A phenylalanine on one of the target's strands marks one end of this binding site, which runs on across proline-rich turns and charged loops. The target is a peptidyl-prolyl cis-trans isomerase from an Acidobacteriota bacterium, possibly just one domain of it, and the binder is a 71-residue miniprotein with four helices.

Target sequence: MTALAQFGAADAAETLKTALADKDWAVRLAAARLSDKVEGAGGTRALAIRPAPGTPIVPYETPDLIAPSYSPHAFLETAKGTIEIELAVLDAPQTTQSFMALARKGFFNGLQFHRVVPNFVIQDGDPRGDGEGGPGYTIRDELNDLPYVRGTVGMALAGPDTGGSQFFITHSPQPHLDAKYTVFGRVVSGMDVVDRMQQWDVIQRVRIWDGKTMQ

Starting binder: RRRDHDSWYSDEERRDYDDAYDRLRRGLRPPPEGGDDDEEWRRNYEEHRRALKGKSRLERYRWFLEHARRR

The predicted pose of the binder on its target:
Amino acid sequence: MTALAQFGAADAAETLKTALADKDWAVRLAAARLSDKVEGAGGTRALAIRPAPGTPIVPYETPDLIAPSYSPHAFLETAKGTIEIELAVLDAPQTTQSFMALARKGFFNGLQFHRVVPNFVIQDGDPRGDGEGGPGYTIRDELNDLPYVRGTVGMALAGPDTGGSQFFITHSPQPHLDAKYTVFGRVVSGMDVVDRMQQWDVIQRVRIWDGKTMQ
Amino acid sequence: RRRDHDSWYSDEERRDYDDAYDRLRRGLRPPPEGGDDDEEWRRNYEEHRRALKGKSRLERYRWFLEHARRR
């Protein structure tokens, strides 16, 4: 049996702790599984880990957009209930189209609310689960004049024009976010569910009602 | 059937927002997340304000479609 490298052996406990915070979800998942096994508590860390996209972030390719004749709704299904969002397709056309496209292909299935800040926002849509992931492309900001009231859905950003798949929902009015983060929807039902979401709660599925069919 | 943007907000939601906005203006509410790059964010905000000023909702929609193609 090959002895561990002196650095490797000396850092075994440190390596595990560091791996739980790694940017790569696969590394975090492996570390979480190992930690769960060691603790012997029927651990659940591994259940909260979700994959990141395997592709580099690239600029968003503009899809063909169809001028909408209705306001589509998204239904975020969770174990705690369903959050129904009316999408602002006229005020954020590229952002809403990207969100619906991701939802329709199951991108959000199994993703977790990796960030929940009391009396501020709940945030999800990161396939990495650490705040760094996205769908492999970015969307240009669509800074409309929709205010951040309670239940407003906005695009999470790491700076101008860095929107991807991560989104947040406000618990309460947040006017300091106005015209800094694209507003692309509002909760029309299920604010009680939003209020109860906790870190690592899971989106089971996002369905889109487009005025004709549920997808 | 499209929803008119102006019908999104109840009187209660509007009042709650106005109260939060007034508290922010008076400094009674902590600033957001802190640590952003104000100059880059301000330029983005000002570019949008300038581009959208005076436009109807449909004209703003069309501008966003063109804006997405700029890069």

Nothing here is measured: the structures are models, and every effect on binding is a computational judgment of the modelled interface. All mutations are in the binder. Each mutant is compared with the parent sequence, the best design so far, and its mutations carry forward only if it improves on that parent.

## Mutant 1

What follows from R to Y at position 1, R to K at position 57 and F to V at position 64?

Prediction: Affinity decreases sharply, and the model finds no reliable binding mode. In the parent, helix 4 lays F64 against target D91, P93, E142 and N144, while R57 forms a salt bridge with target D91. Valine may be too small to replace that ring, though the mutations are not tested separately.

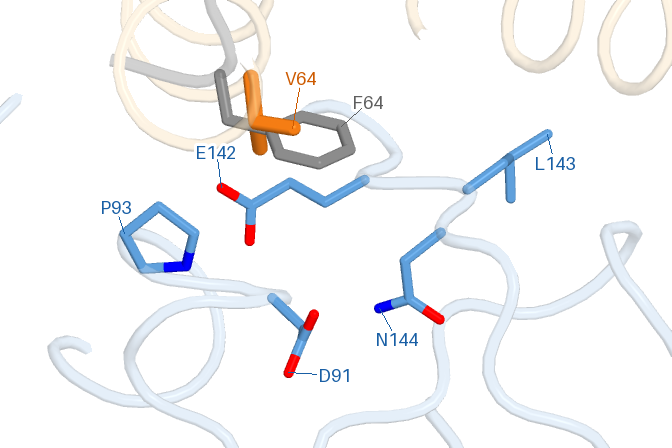
F to V at position 64, overlaid on the parent's pose near target P93 and E142, with the old side chain gray, the new one orange and target residues blue. Each close-up shows one of several predicted models, with close polar atoms joined by dashes; the discussion ignores those that don't recur across predictions.

## Mutant 2

How does the binder fare with H to F at position 5, N to D at position 44 and A to N at position 68?

Prediction: Affinity decreases. N44 on helix 3 hydrogen-bonds to target D141, whereas D44 puts a negative charge beside target D141 and D161, making repulsion a plausible cause. F5 adds contact with target D91, and N68 keeps alanine's contact with target Q94.

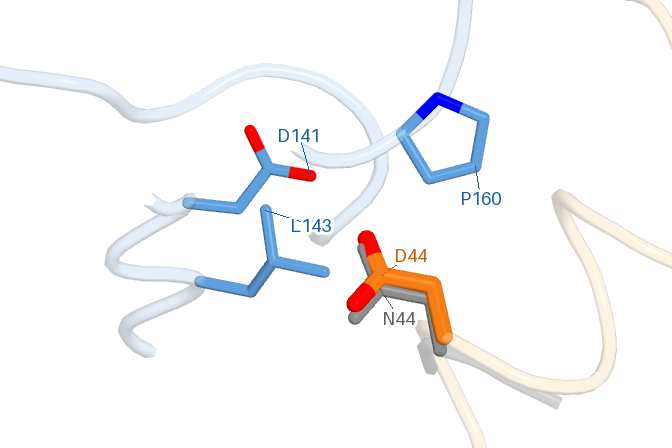
N to D at position 44, with target D141, L143 and P160.

## Mutant 3

What about R to Q at position 3, H to F at position 48 and H to Y at position 67?

Prediction: A large decrease in affinity, with no convincing placement on the target. H48 on helix 3 hydrogen-bonds to the backbone of target D141 and L143. A phenylalanine side chain cannot do this, which may explain the loss.

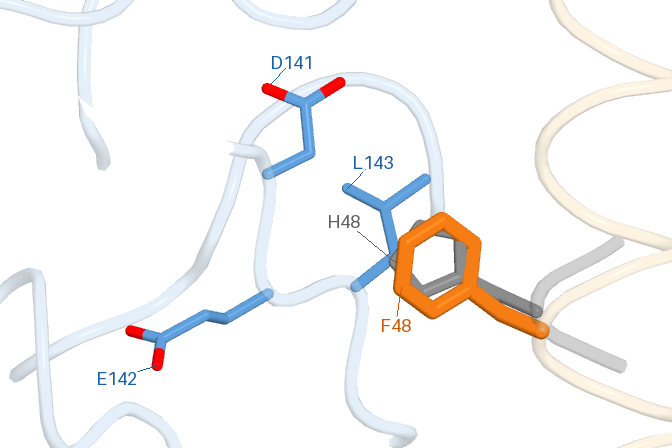
H to F at position 48, with target D141, E142 and L143.

## Mutant 4

What is the effect of P to N at position 32 with H to Y at position 67?

Prediction: Affinity increases, and this becomes the parent sequence. On helix 4, Y67 keeps histidine's packing and backbone hydrogen bond with target R140 and adds another hydrogen bond to it. Loop residue 32 leaves target H176 and only grazes target V117. Tyrosine is the likelier contributor, and seems an unlikely culprit in mutant 3.

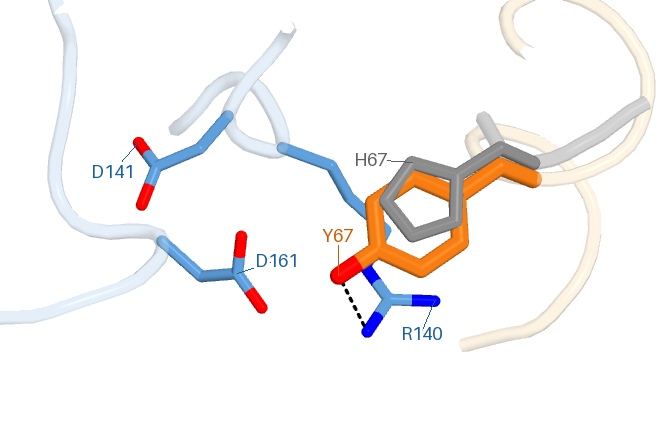
H to Y at position 67, with target R140, D141 and D161.

## Mutant 5

What happens with Y to F at position 9, W to F at position 41 and R to Y at position 60?

Prediction: Affinity falls steeply, leaving no trustworthy complex. In the parent, Y9 rests on target P147 and V149, W41 covers target L157, G159, P160 and Y181, and R60 pairs with target D145. Losing that charge pair or shrinking the rings could each matter.

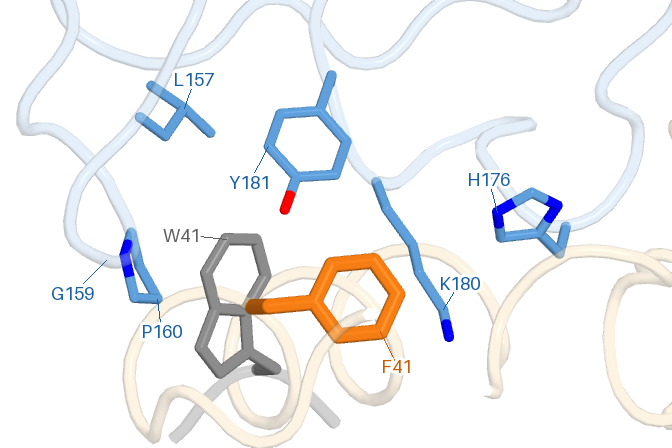
W to F at position 41, overlaid on the parent's pose near target L157, P160 and Y181.

## Mutant 6

How does helix 3 respond to W to M at position 41 and N to R at position 44?

Prediction: Affinity decreases greatly. M41 touches only target K180, giving up tryptophan's broad coverage. R44 forms salt bridges with target D141 and D161 but also approaches the positive target R140, and binder R71 loses its hold on that residue. The long arginine may disturb more than its new bridges repay.

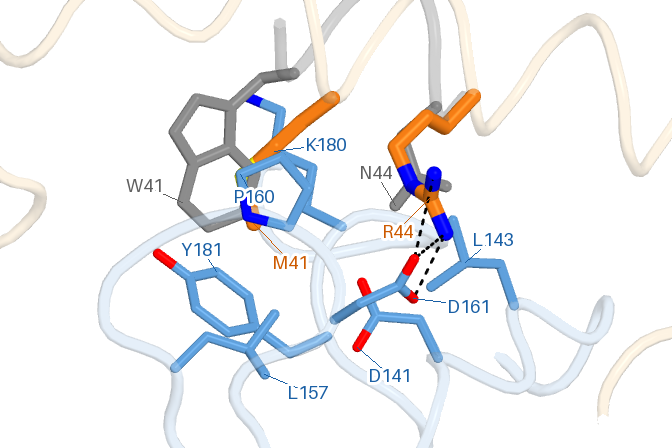
W to M at position 41 and N to R at position 44, with target D141, P160, D161 and K180.

## Mutant 7

What comes of E to V at position 33, A to V at position 68 and R to H at position 70?

Prediction: Affinity decreases. Loop residue E33 only skims the target, while V33 settles against target F120, A156, F168, L177 and Y181, revealing a hydrophobic pocket. However, H70 loses arginine's backbone hydrogen bond to target R140. V68 still meets target Q94, but its branched side chain suits a helix less well. These costs may outweigh the pocket contacts.

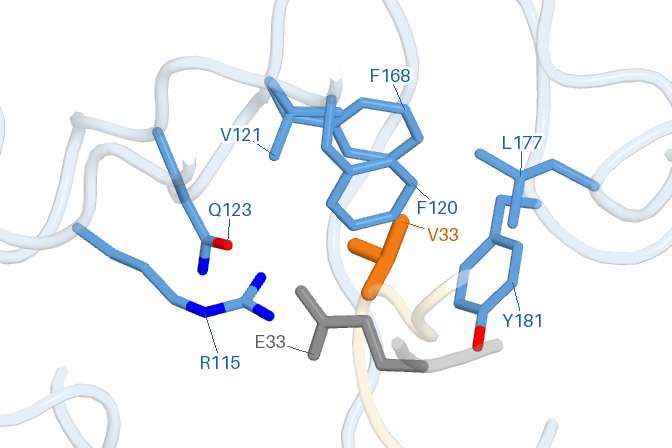
E to V at position 33, with target F120, F168, L177 and Y181.

## Mutant 8

In helix 1, what do R to M at position 3 and H to F at position 5 do?

Prediction: Affinity is essentially unchanged, so the parent stays. M3 reaches target S71, A88 and V89, where arginine has no stable contact. F5 trades a hydrogen bond to target D91 for packing on target A88 and D91. Extra nonpolar contact here apparently adds little.

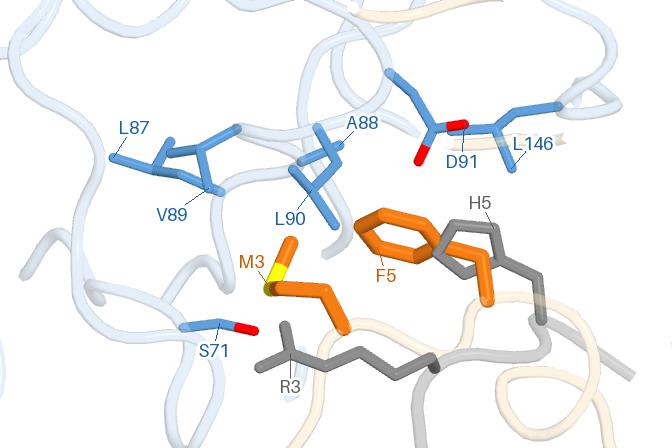
R to M at position 3 and H to F at position 5, with target A88, V89, D91 and L146.

## Mutant 9

How does helix 4 take F to H at position 64, L to R at position 65 and A to L at position 68?

Prediction: Affinity drops heavily, and the binder's placement becomes uncertain. The parent's F64 and L65 both lie against target P93, with A68 beside target Q94. Polar side chains probably suit the proline ring poorly, and leucine may crowd position 68.

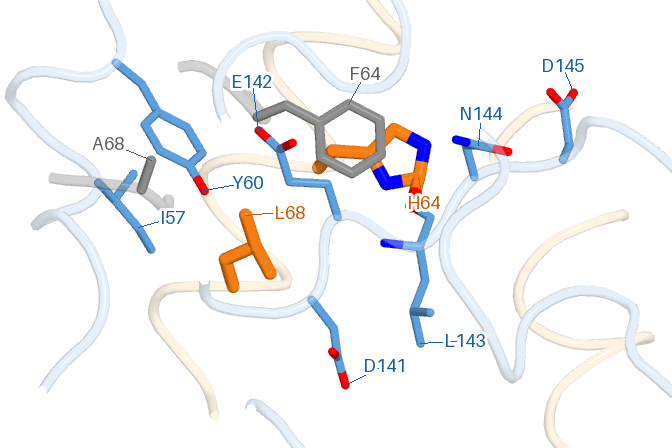
F to H at position 64 and A to L at position 68, with target E142, L143 and N144.

## Mutant 10

What results from D to E at position 16, E to M at position 33 and D to E at position 36?

Prediction: Affinity increases, and all three mutations are kept. M33 enters the pocket of target F120, V121, F168, L177 and Y181, which plausibly suits a flexible nonpolar chain better than a carboxylate. Nearby, binder P31 and N32 gain backbone hydrogen bonds to target H176 and R115. The longer glutamates also reach further: E16 packs against target P173, and E36 meets target K180 and hydrogen-bonds to target Y181.

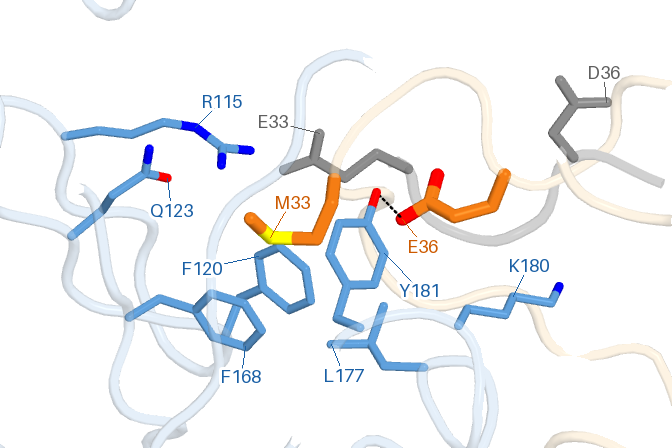
E to M at position 33 and D to E at position 36, with target F120, F168, K180 and Y181.

## Mutant 11

Where do E to I at position 40, R to Y at position 57 and R to H at position 71 lead?

Prediction: To a large decrease in affinity. Y57 still touches target L90 but forfeits the salt bridge to target D91, and binder D37 loses its bridge to target K180. These losses may outweigh the new contacts of I40 with target R33, A46 and L47. H71 stays against target R140.

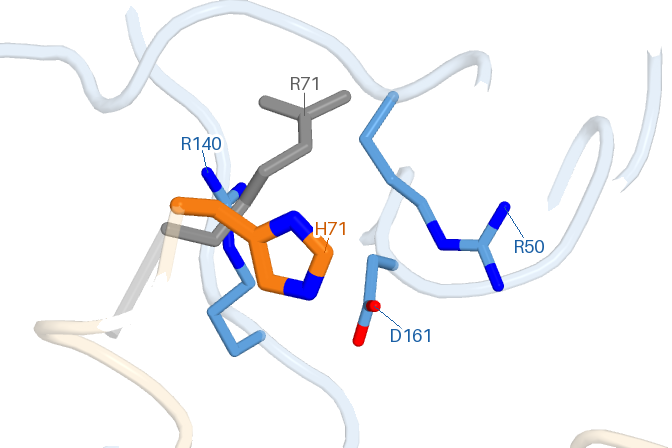
R to H at position 71, with target R50, R140 and D161.

## Mutant 12

What is expected of R to K at position 1, E to K at position 36 and R to Q at position 70?

Prediction: Affinity holds about level, and the parent is retained. Position 1 has no lasting target contact either way. K36 abandons target K180 and Y181, while Q70 removes a positive charge near target R140. Either these effects cancel or neither matters much.

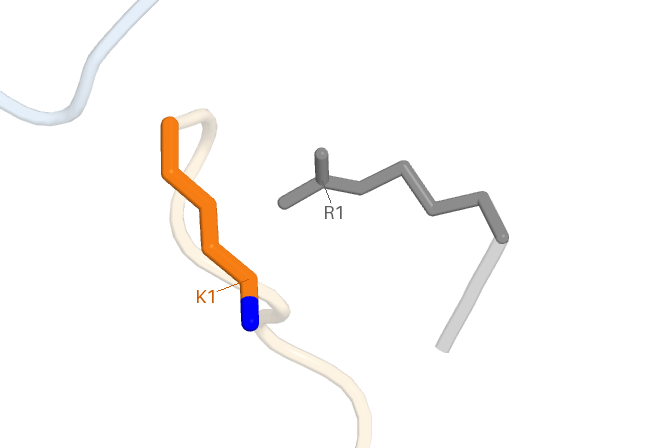
R to K at position 1, with no target residue close enough to draw.

## Mutant 13

What about P to S at position 30, D to Q at position 37 and E to Y at position 40?

Prediction: Affinity decreases. Neutral Q37 loses aspartate's salt bridge with target K180, the clearest change at the interface. S30 and Y40 keep their predecessors' contacts with target H176 and P160, respectively, although removing proline may also loosen the binder's loop.

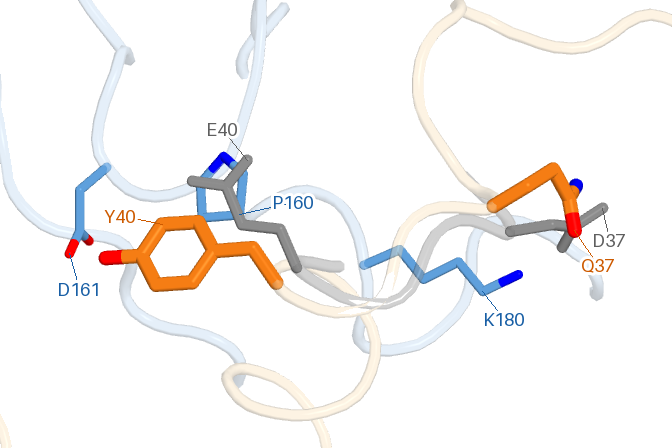
D to Q at position 37 and E to Y at position 40, with target P160, D161 and K180.

## Mutant 14

What follows from E to R at position 16, Y to D at position 17 and L to K at position 52?

Prediction: Affinity decreases steeply, with no dependable pose. Y17 on helix 2 nestles among target P147, Y148, V149, P173 and P175 and hydrogen-bonds to target D178. Aspartate would remove the ring and bring like charges together, so it is the main suspect. E16 and L52 have more limited contacts, with target P173 and L143.

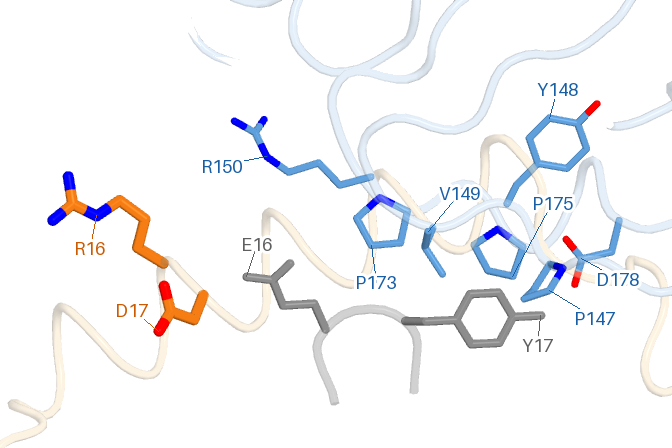
Y to D at position 17 and E to R at position 16, overlaid on the parent's pose near target P147, P173 and D178.

## Mutant 15

How does the binder fare with H to F at position 5, M to F at position 33 and W to M at position 41?

Prediction: Affinity increases, giving a new parent sequence. F33 meets the same pocket residues as methionine, but its ring may fit better among target F120, F168 and Y181. F5 makes no stable contact. M41 loses target L157 yet retains target G159, P160, K180 and Y181, so methionine is tolerated here, casting more suspicion on R44 in mutant 6. No mutation can be credited alone.

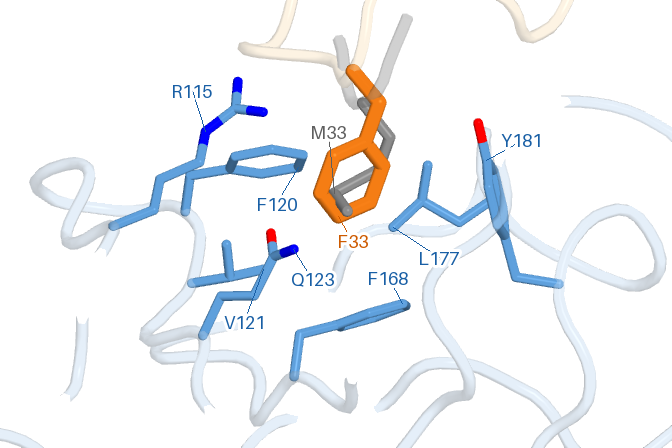
M to F at position 33, with target F120, V121, F168, L177 and Y181.

## Mutant 16

What happens with A to F at position 20, Y to F at position 21 and H to V at position 48?

Prediction: A major decrease in affinity, and the model cannot settle on a complex. On helix 2, A20 sits against target P173 and P175, probably with little room for a ring, and Y21 also touches target P175. Valine at 48 cannot make histidine's hydrogen bond to the backbone of target D141.

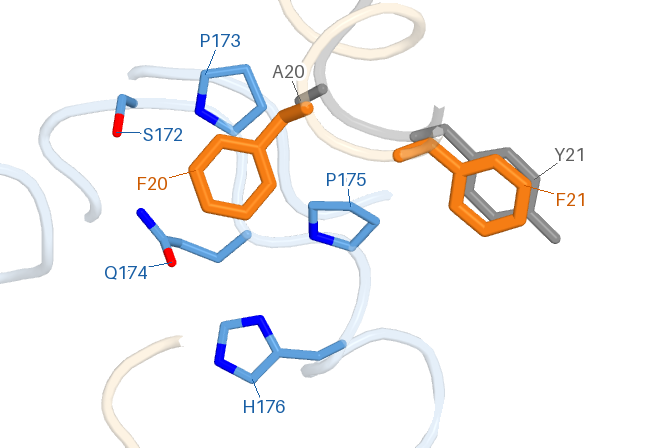
A to F at position 20 and Y to F at position 21, with target P173, P175 and H176.

## Mutant 17

What is the effect of Y to K at position 21 with F to Q at position 64?

Prediction: Affinity decreases sharply. K21 still reaches target P175, but Q64 keeps only target E142, losing target P93 and N144. Binder Y61, L65 and A68 also lose their contacts with target L90, P93 and Q94, suggesting that F64 seats helix 4.

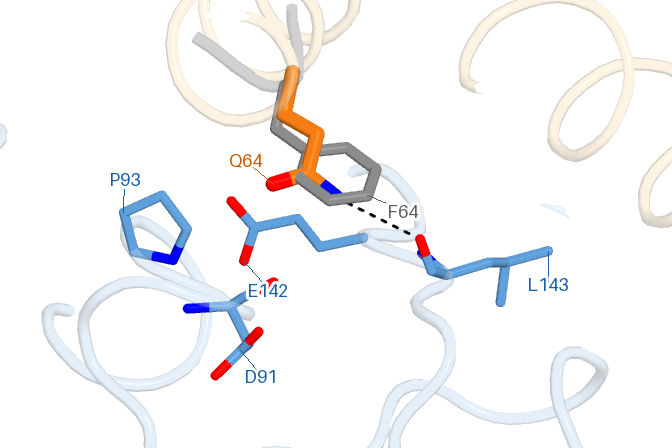
F to Q at position 64, with target D91, P93 and E142.

## Mutant 18

What comes of Y to L at position 9, M to F at position 41 and R to Y at position 70?

Prediction: Affinity decreases. L9 keeps target V149 but loses target P147, and neighboring binder W8 loses target A88, which may account for the decline. F41 regains target L157, and Y70 only brushes target R50 and R140.

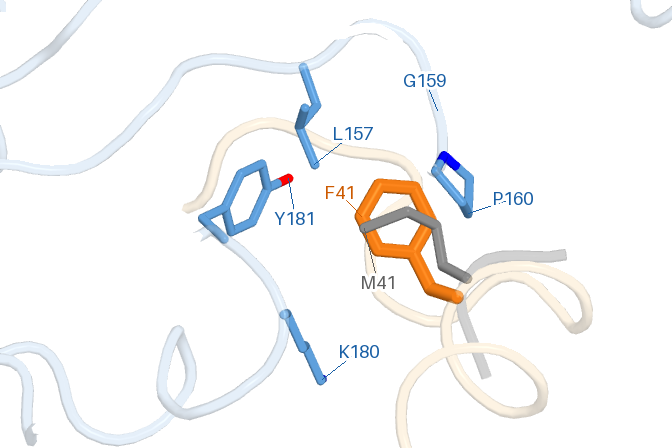
M to F at position 41, with target L157, P160, K180 and Y181.

## What the target favors

The best design is mutant 15, with a confidently modelled interface and a predicted affinity far above the start. It carries F5, E16, N32, F33, E36, M41 and Y67.

Final binder: RRRDFDSWYSDEERREYDDAYDRLRRGLRPPNFGGEDDEEMRRNYEEHRRALKGKSRLERYRWFLEYARRR

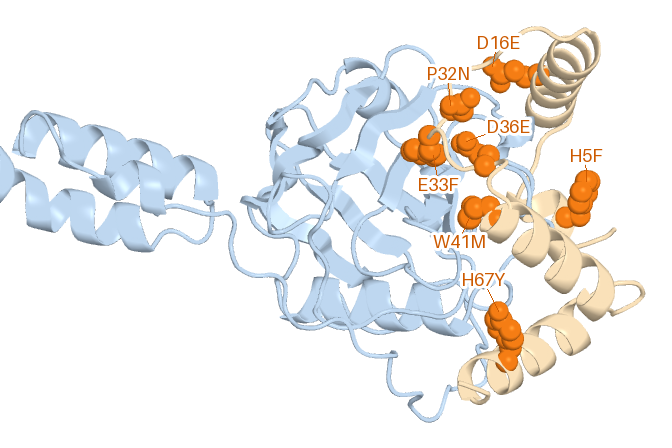
The final complex, with the target pale blue, the binder pale orange and side chains that differ from the start as orange spheres.

Since mutations always come in groups, each position's role is an inference. The predictions favor a sizeable hydrophobic side chain, phenylalanine or methionine, at binder position 33, in the pocket beside target F120. They favor aromatic rings against the target's prolines: Y9 at P147, Y17 between P147 and P175, and F64 at P93. Binder position 20 appears to need a small residue, while position 41 accepts tryptophan or methionine over target P160.

Around these, the predictions favor hydrogen bonds from binder N44 and H48 to target D141 and from binder Y67 to target R140. They also favor keeping the salt bridges from binder D37, R57 and R60 to target K180, D91 and D145, respectively.

They disfavor charge at binder position 44, an acid at 17, a smaller or polar residue at 64, and a nonpolar one at 48. Added hydrophobic contact near the binder's N-terminus brings no clear predicted gain.